The target is a protein of the phytanoyl-CoA dioxygenase family from Actinomycetes.

Target sequence: MDNGFTFTGEVIAEEKAFYERNGFIVYRQFVPESQVAALSDDAMARQQELRDGAGLADEDTVAPRSVLPNGDELWHRLNYFTEYSKTADEISRSEDISTVRQGLGGPDYWLLRDSMHGAIWQVKTGDRDSKYKEIRWHQDFGGGHSLSPAFTAGLYLHDSNRSNGCLAVIPMSHRWPLRSLPRERYYVEVRAGDLICHHELLFHGSEAMRRETDFRATLYFYFCSGEIPEERRAFASEEELKSIRNLFTDGENS

Starting minibinder, 65 residues: MVYIKALDKYLKVIVILDGEKKEYKIEKKSDDVFEILDHVVKTLLEEYGFTEEDLDKIEVIIKQA

Predicted starting complex, target first:
């Protein structure tokens, strides 16, 4: 695998060094195909509930929508997805997610669960009216709920490559001085079940999908660092609360 | 560090240097990421008084719509 690592259940020093240097890392085979299928089924079931008149989550009221060829509406973003998918909730609390969170970030990192970033199902489609056909270059930092440093982990539910508008990054752009930054785009190709993690400051985007029939979904997790704000502690896992409490009740920094 | 948030026809550019945070509103002149980066660097040097030494020490965050 070119710039990907086979996930073995741990984050080793080479992988952390790669992430710190480049601002991103790919973990191949992060989840099995059966979990990918379950996540996709859960997303489609939630889409049907919305078409049947179910209430939207607060932030879903502004999510882009399109109309599929069969006449069905499609919401391109499903916030709070752990509330609609037991598989997503299990993954969000798993040892594998904890390993990535702590191994790439550190012991004071935690999953932002009560925002659009925590467990967000998002889909790109190639239909000509889709607003999610292309994603312009940006950095993730600047959201009101981001506690820096932070990073995004995208669990891919479909194969992603140049032809269907895969993630593009500027390696090292999360920390490199602006005027000496290497002027190179890197296209991050993955298969369903792979995880792409990237630093909040990494410049990234994706090109427009080339075919009208393209359909590519990702499940996003956003990991913040530092003390968990009091209003968010009710959403944290027991493991996160114990790990973070020990750091801030036992140390002088924070 | 420099943070850039996109507005309609402007970039929100956040600069962090030596612990000081400053925010700039810079006209967006391109959708190309490298042209955006070059324009931000030029604007910081020419219009906002940053030196080349300063730019070797900062990070930039750029957001666009």
């Amino acid at each position: 695998m070119d710039n990907g690592f086979t996930f073995t259940g741990e984050v080793i020093a080479e992988e952390k060094a790669f992430y710190e240097r480049n601002g991103f890392i790919v973990y191949r085979q992060f989840v099995p195909e059966s979990q990918v299928a379950a996540l996709s089924d859960d997303a489609m079931a939630r889409q049907q509930e919305l078409r049947d008149g179910a209430g939207l989550a607060d932030e879903d009221t502004v999510a882009p929508r399109s109309v599929l060829p069969n006449g069905d509406e499609l919401w391109h973003r499903l916030n709070y997805f752990t509330e609609y998918s037991k598989t997503a909730d299990e993954i969000s609390r798993s040892e594998d997610i904890s390993t990535v969170r702590q191994g790439l970030g550190g012991p004071d990192y935690w999953l932002l669960r009560d925002s659009m970033h925590g467990a967000i199902w998002q889909v790109k489609t190639g239909d000509r009216d889709s607003k999610y056909k292309e994603i312009r270059w940006h950095q993730d930092f600047g959201g009101g709920h981001s506690l820096s440093p932070a990073f995004t982990a995208g669990l891919y539910l479909h194969d992603s490559n140049r032809s269907n508008g895969c993630l593009a990054v500027i390696p090292m752009s999360h920390r490199w001085p602006l005027r000496s930054l290497p002027r190179e785009r890197y296209y991050v190709e993955v298969r369903a079940g792979d995880l792409i993690c990237h630093h909040e400051l990494l410049f990234h985007g994706s090109e427009a999908m080339r075919r009208e029939t393209d359909f590519r979904a990702t499940l996003y997790f956003y990991f913040c660092s530092g003390e968990i704000p009091e209003e968010r502690r009710a959403f944290a896992s027991e493991e996160e609360l114990k790990s973070i409490r020990n750091l801030f009740t036992d140390g002088e920094n924070s | 560090m420099v943070y850039i948030k996109a507005l309609d026809k402007y970039l929100k550019v956040i600069v962090i240097l030596d612990g000081e945070k400053k925010e700039y509103k810079i006209e967006k002149k391109s959708d190309d990421v490298f042209e955006i980066l070059d324009h931000v660097v030029k604007t910081l040097l020419e219009e906002y008084g940053f030196t080349e030494e300063d730019l070797d020490k900062i990070e930039v965050i750029i957001k666009q719509a």

The site consists mostly of loops. It combines the target's hydrophobic Trp137, Ile170, Leu178, Leu201 and Phe203 with polar Gln139 and positively charged Arg136, Arg179, Arg183 and Arg185. In the starting binder, helix 1 lays Val33, Phe34, Leu37 and Val41 against this surface, strand 3 runs alongside target Gln139, and Asp32, Asp38, Glu52 and Asp56 form salt bridges with target arginines.

Nothing here is assayed: all structures and effects on binding are model predictions. Each candidate is built from, and compared with, the best design so far, called the baseline.

## Candidate 1

The K5L and V33E variant is predicted to bind about as tightly as the baseline, which stays. Binder loop position 5 makes no stable contact either way. In helix 1, Glu33 keeps target Trp137 but trades packing against Ile170 for a salt bridge to Arg185. The binder shifts and its Asp32 loses that same arginine, suggesting that one ion pair merely replaces another.

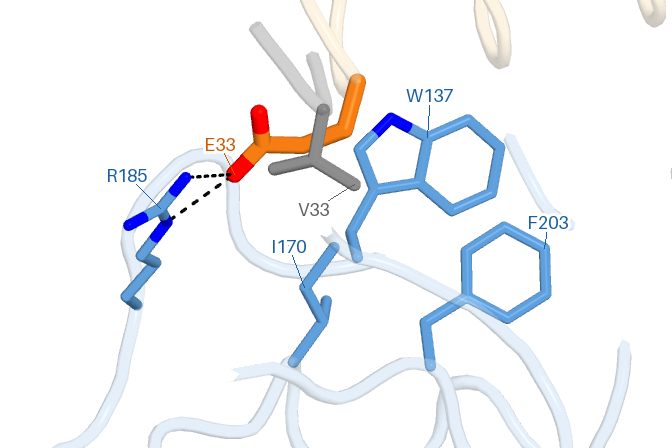
V33E, with the old side chain in gray, the new in orange, and target Trp137, Ile170, Arg185 and Phe203 in blue. Dashes in these pictures mark polar contacts in a single prediction; the text counts only contacts that most of the models share.

## Candidate 2

The computed effect of V60I with K63E, both in strand 3, is neutral, and neither is kept. Position 60 moves from target Leu178 to Trp176, while position 63 retains Phe141 but loses hydrogen bonds to the Gln139 and Asp140 backbone. New contacts in the shifted pose, including binder Ile58 with target Trp176, may compensate.

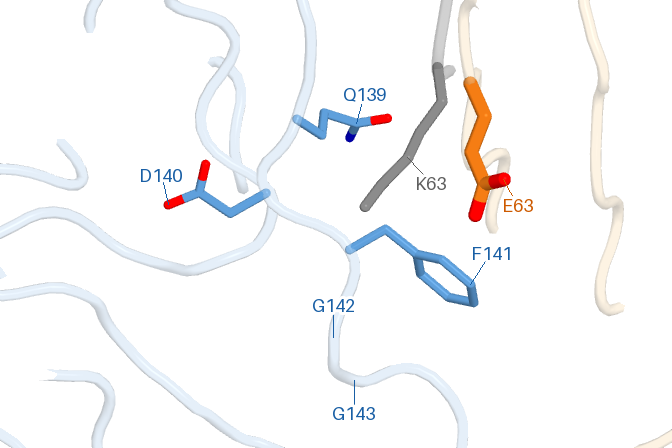
K63E beside target Gln139, Asp140 and Phe141.

## Candidate 3

For predicted binding, E47K is neutral, and the baseline stands. Neither side chain at this helix 1 position holds a target contact, which probably explains why reversing the charge is tolerated.

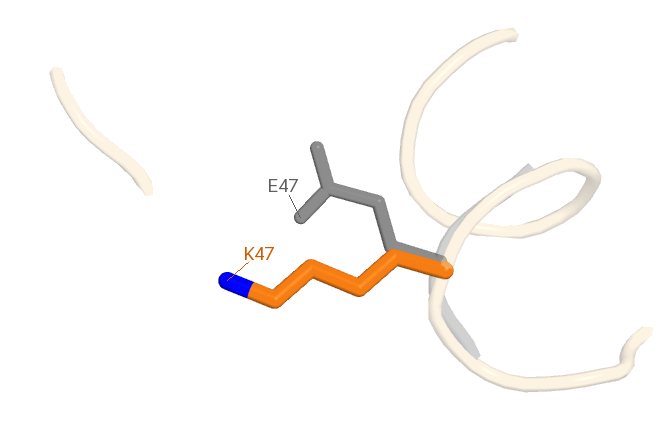
E47K, with the old binder overlaid on the new pose and no target residue near enough to draw.

## Candidate 4

The V41K variant is expected to bind on par with the baseline and is not adopted. Val41 in helix 1 rests against target Leu178 and Arg179. The lysine variant cannot be placed reliably, so its contacts offer no explanation.

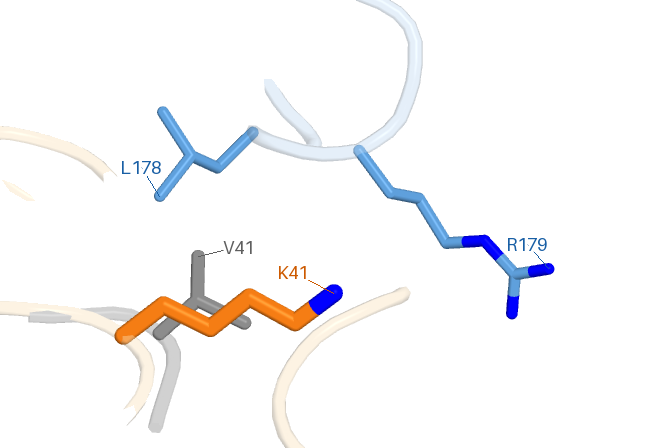
V41K beside target Leu178 and Arg179.

## Candidate 5

With D38E and K63Y, the modelled variant may well bind as tightly as the baseline, which is retained. Binder Asp38 pairs with target Arg183, and Lys63 meets target Phe141 and the preceding backbone. Whether the replacements preserve these interactions is unclear, because the pose is uncertain.

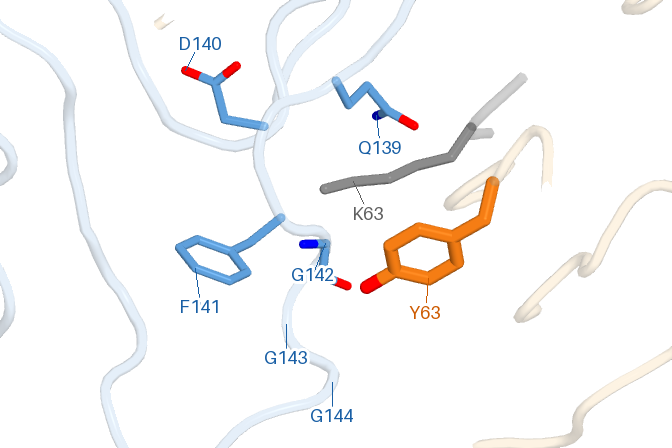
K63Y beside the target stretch from Gln139 to Gly144.

## Candidate 6

The predicted effect of I58A on binding is an improvement, and the swap enters the baseline. Neither residue at this binder loop position touches the target consistently, although the pose changes. A smaller side chain may let the binder settle differently, but no direct contact explains the gain.

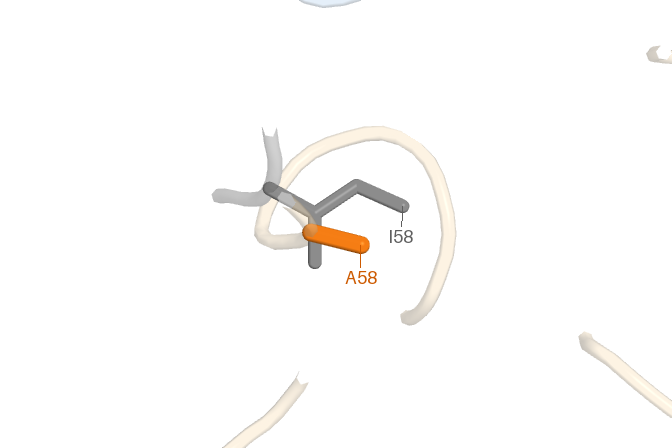
I58A, with no target residue close enough to show.

## Candidate 7

For modelled binding, D38E with A65S is detrimental, and both are discarded. Binder Glu38 preserves the salt bridge to target Arg183, while terminal Ser65 loses alanine's faint contact with target Arg136. The longer acid's flexibility or the more polar terminus could be responsible, but the two cannot be separated here.

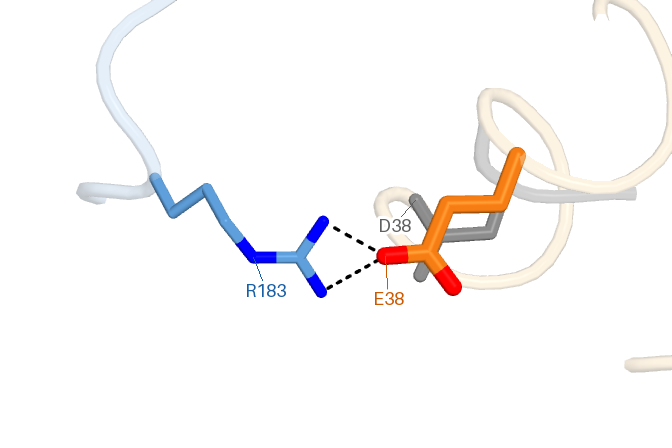
D38E beside target Arg183.

## Candidate 8

The I4F and D38E variant is expected to bind more weakly than the baseline and is dropped. Binder Ile4 lies in a loop without lasting target contact, and the variant's placement is too uncertain to interpret. D38E recurs from the previous candidate, but is not tested alone.

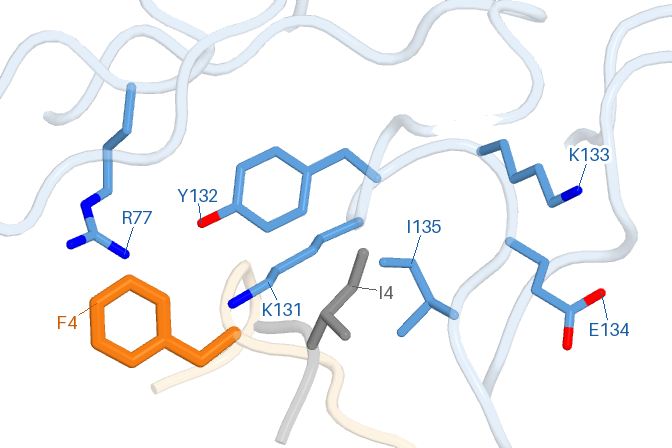
I4F overlaid on the earlier design's pose, with target Arg77 and Lys131 to Ile135.

## Candidate 9

Taken together, V33I and E59D are predicted to give far tighter binding, and both join the baseline. Binder Ile33 keeps target Trp137 and Ile170 and also reaches Phe203, so its extra carbon plausibly fills hydrophobic space. In strand 3, Asp59 touches target Leu201 as glutamate did. Binder Asp56 gains target Pro177, and Val60 gains a backbone hydrogen bond to target Gln139, which binder Ile61 leaves. Neither swap can take sole credit.

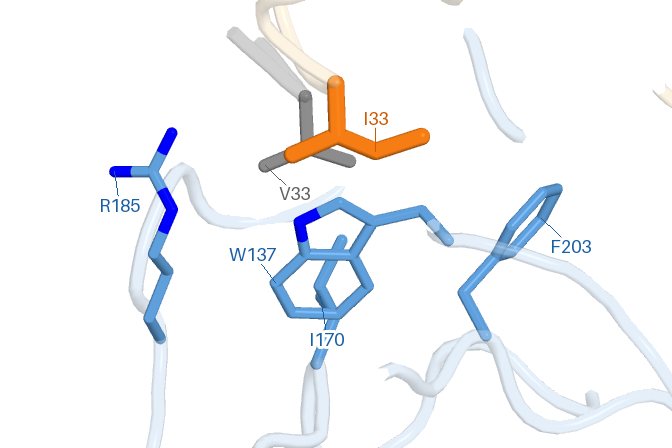
V33I among target Trp137, Ile170, Arg185 and Phe203.

## Candidate 10

The computed effect of L7G with I33V is a reduction in binding, so the baseline holds. Returning to valine removes the contact with target Phe203, and binder Asp59 leaves target Leu201. This fits a preference for isoleucine, although glycine at position 7, away from the interface, could also loosen its loop.

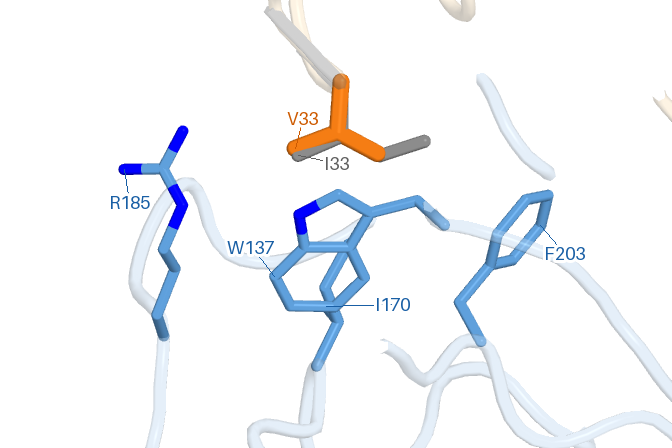
I33V among target Trp137, Ile170, Arg185 and Phe203.

## Candidate 11

For predicted binding, Q64D with A65I is beneficial, and both are carried forward. At the binder's tail, position 64 gives up target Arg136 and a hydrogen bond to the Trp137 backbone. Ile65 instead forms a backbone hydrogen bond to Arg136 and nestles against Trp137 and Phe203, while binder Ile33 loses Phe203. Covering the aromatic rings may outweigh these losses, though neither swap is isolated.

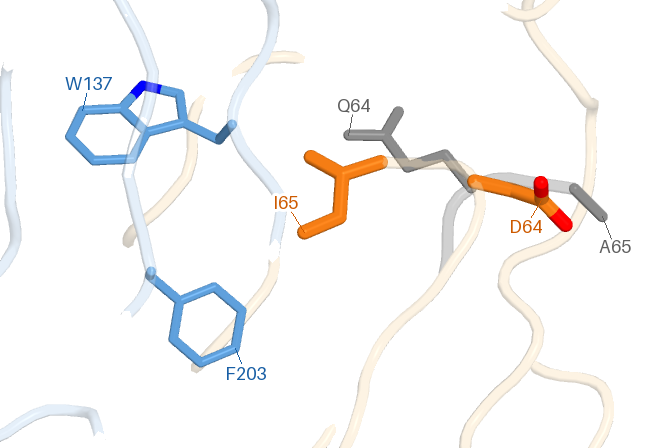
A65I and Q64D near target Trp137 and Phe203, with the old binder overlaid on the new pose.

## Candidate 12

The I4W and I65Y variant is expected to bind far more weakly and is rejected. Binder Trp4 only grazes target Tyr132 and Arg136, and Tyr65 keeps none of isoleucine's contacts. Binder Ile33 regains target Phe203, but Asp56 and Asp59 lose target Pro177 and Leu201, respectively. Tyrosine may fit poorly where isoleucine sat, although tryptophan could share the cost.

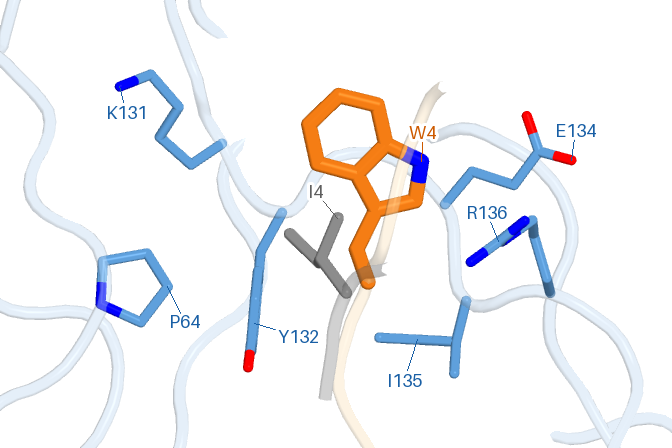
I4W near target Lys131, Tyr132, Ile135 and Arg136.

## Candidate 13

Taken alone, L37Q is predicted to make binding far less tight, so leucine stays. In helix 1, Leu37 lies against target Leu178 and Phe203. Glutamine keeps Leu178, touches Leu181, and hydrogen bonds to Arg183 and the Leu178 and Arg179 backbone, but abandons Phe203. Binder Val60 also loses its bond to target Gln139. The new hydrogen bonds apparently cannot repay the cost of placing an amide on a hydrophobic patch.

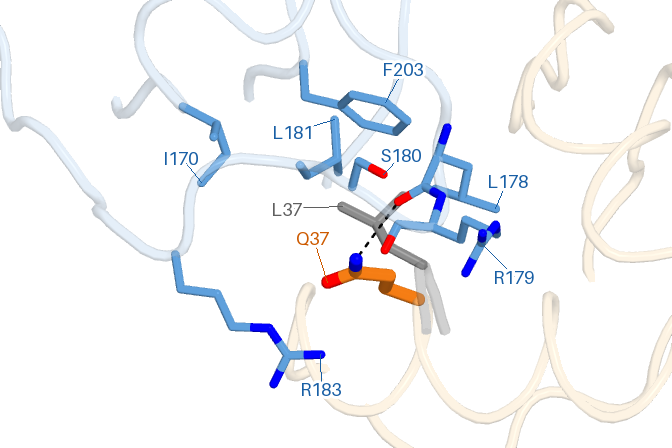
L37Q among target Leu178, Arg179, Leu181, Arg183 and Phe203.

## Candidate 14

The modelled effect of K21Y with I65Y is a large reduction in binding, and neither is kept. Position 21 in strand 2 loses only a glancing contact with target Gly143. Tyr65 again disengages from target Arg136, Trp137 and Phe203, although binder Asp64 now pairs with Arg136. Its presence in both sharply weakened pairs makes I65Y the likelier cause.

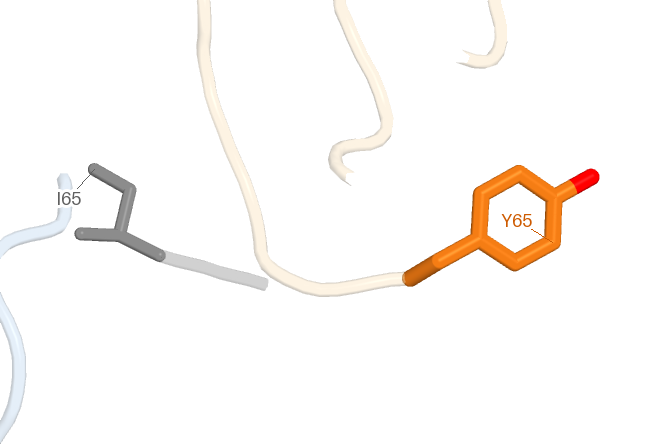
I65Y, with the old binder overlaid on the new pose and no target residue within drawing range.

## Candidate 15

For computed binding, V41K is neutral on this baseline too, and valine remains. Lysine exchanges target Leu178 and Arg179 for Trp176, which binder Leu37 and Val60 also reach as the pose moves. This packing may offset the loss of the Glu52 contact and Asp56 salt bridge with target Arg179, and of Val60's contact with Leu178.

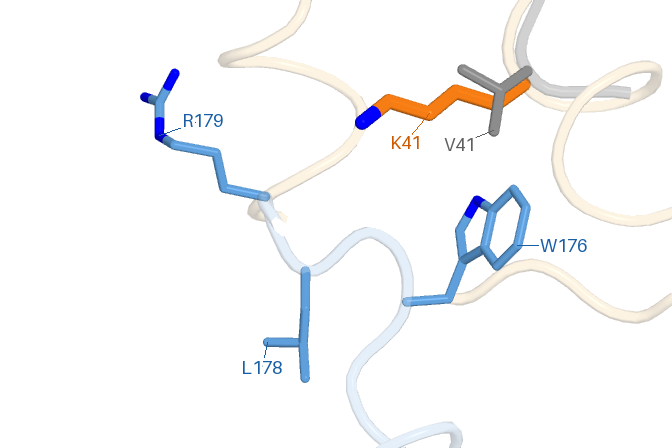
V41K beside target Trp176, Leu178 and Arg179.

## Candidate 16

The I62M variant is expected to show weaker binding and is set aside. In strand 3, methionine preserves both the backbone hydrogen bond to target Gln139 and the packing against Phe203, and binder Glu52 even gains a salt bridge to target Arg179. The contacts do not explain the decline, though branched isoleucine may support the strand better.

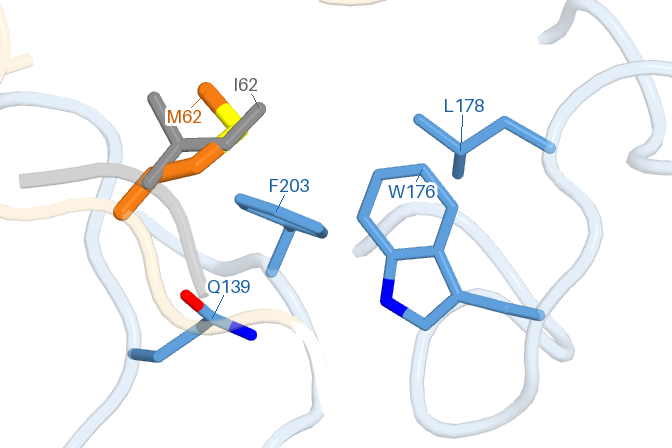
I62M among target Gln139, Trp176, Leu178 and Phe203.

## Candidate 17

On its own, F34R is predicted to loosen binding, leaving the baseline unchanged. In helix 1, Phe34 spans target Ile170, Arg183, Glu184 and Arg185. Arginine packs only against Arg183 and brings positive charge close to Arg185, so lost packing and repulsion probably both contribute.

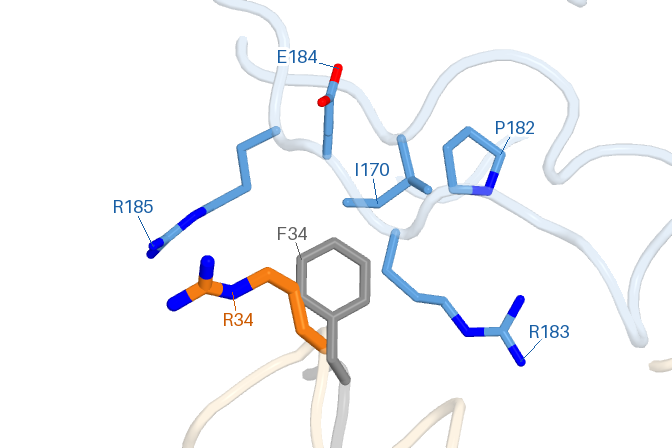
F34R among target Ile170, Arg183, Glu184 and Arg185.

## The resulting design

The best design is candidate 11, which carries V33I, I58A, E59D, Q64D and A65I. It is predicted to bind far better than the start, with a confidently modelled interface.

Final sequence: MVYIKALDKYLKVIVILDGEKKEYKIEKKSDDIFEILDHVVKTLLEEYGFTEEDLDKADVIIKDI

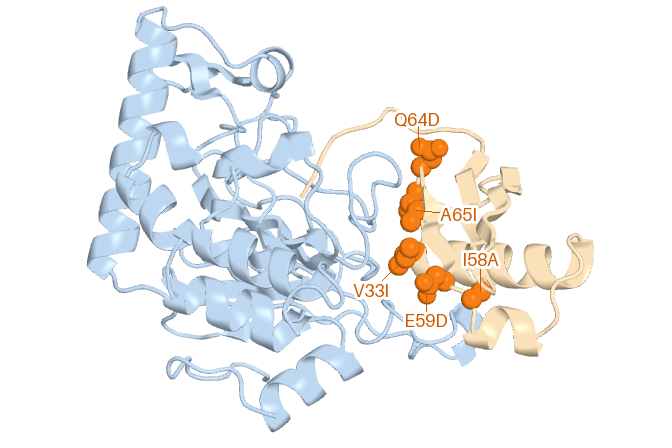
The final complex, with the target pale blue, the binder pale orange, and side chains that differ from the start as orange spheres.

The predictions favor a binder that covers target Trp137, Ile170, Leu178 and Phe203 with well-fitted hydrophobic side chains. Single swaps support leucine at binder position 37, phenylalanine at 34 and isoleucine at 62, while paired swaps suggest isoleucine at 33 and 65. A small alanine is favored at 58, despite its lack of stable target contact.

Around this core, the favored model pairs binder Asp32, Asp38 and Asp56 with target Arg185, Arg183 and Arg179, respectively. Backbone hydrogen bonds join binder positions 60 and 62 to target Gln139, and position 65 to Arg136. Binder positions 41 and 47 tolerate lysine without benefit. The predictions argue against a polar amide at 37, positive charge at 34, methionine at 62 and, less directly, tyrosine at 65 or a longer acid at 38.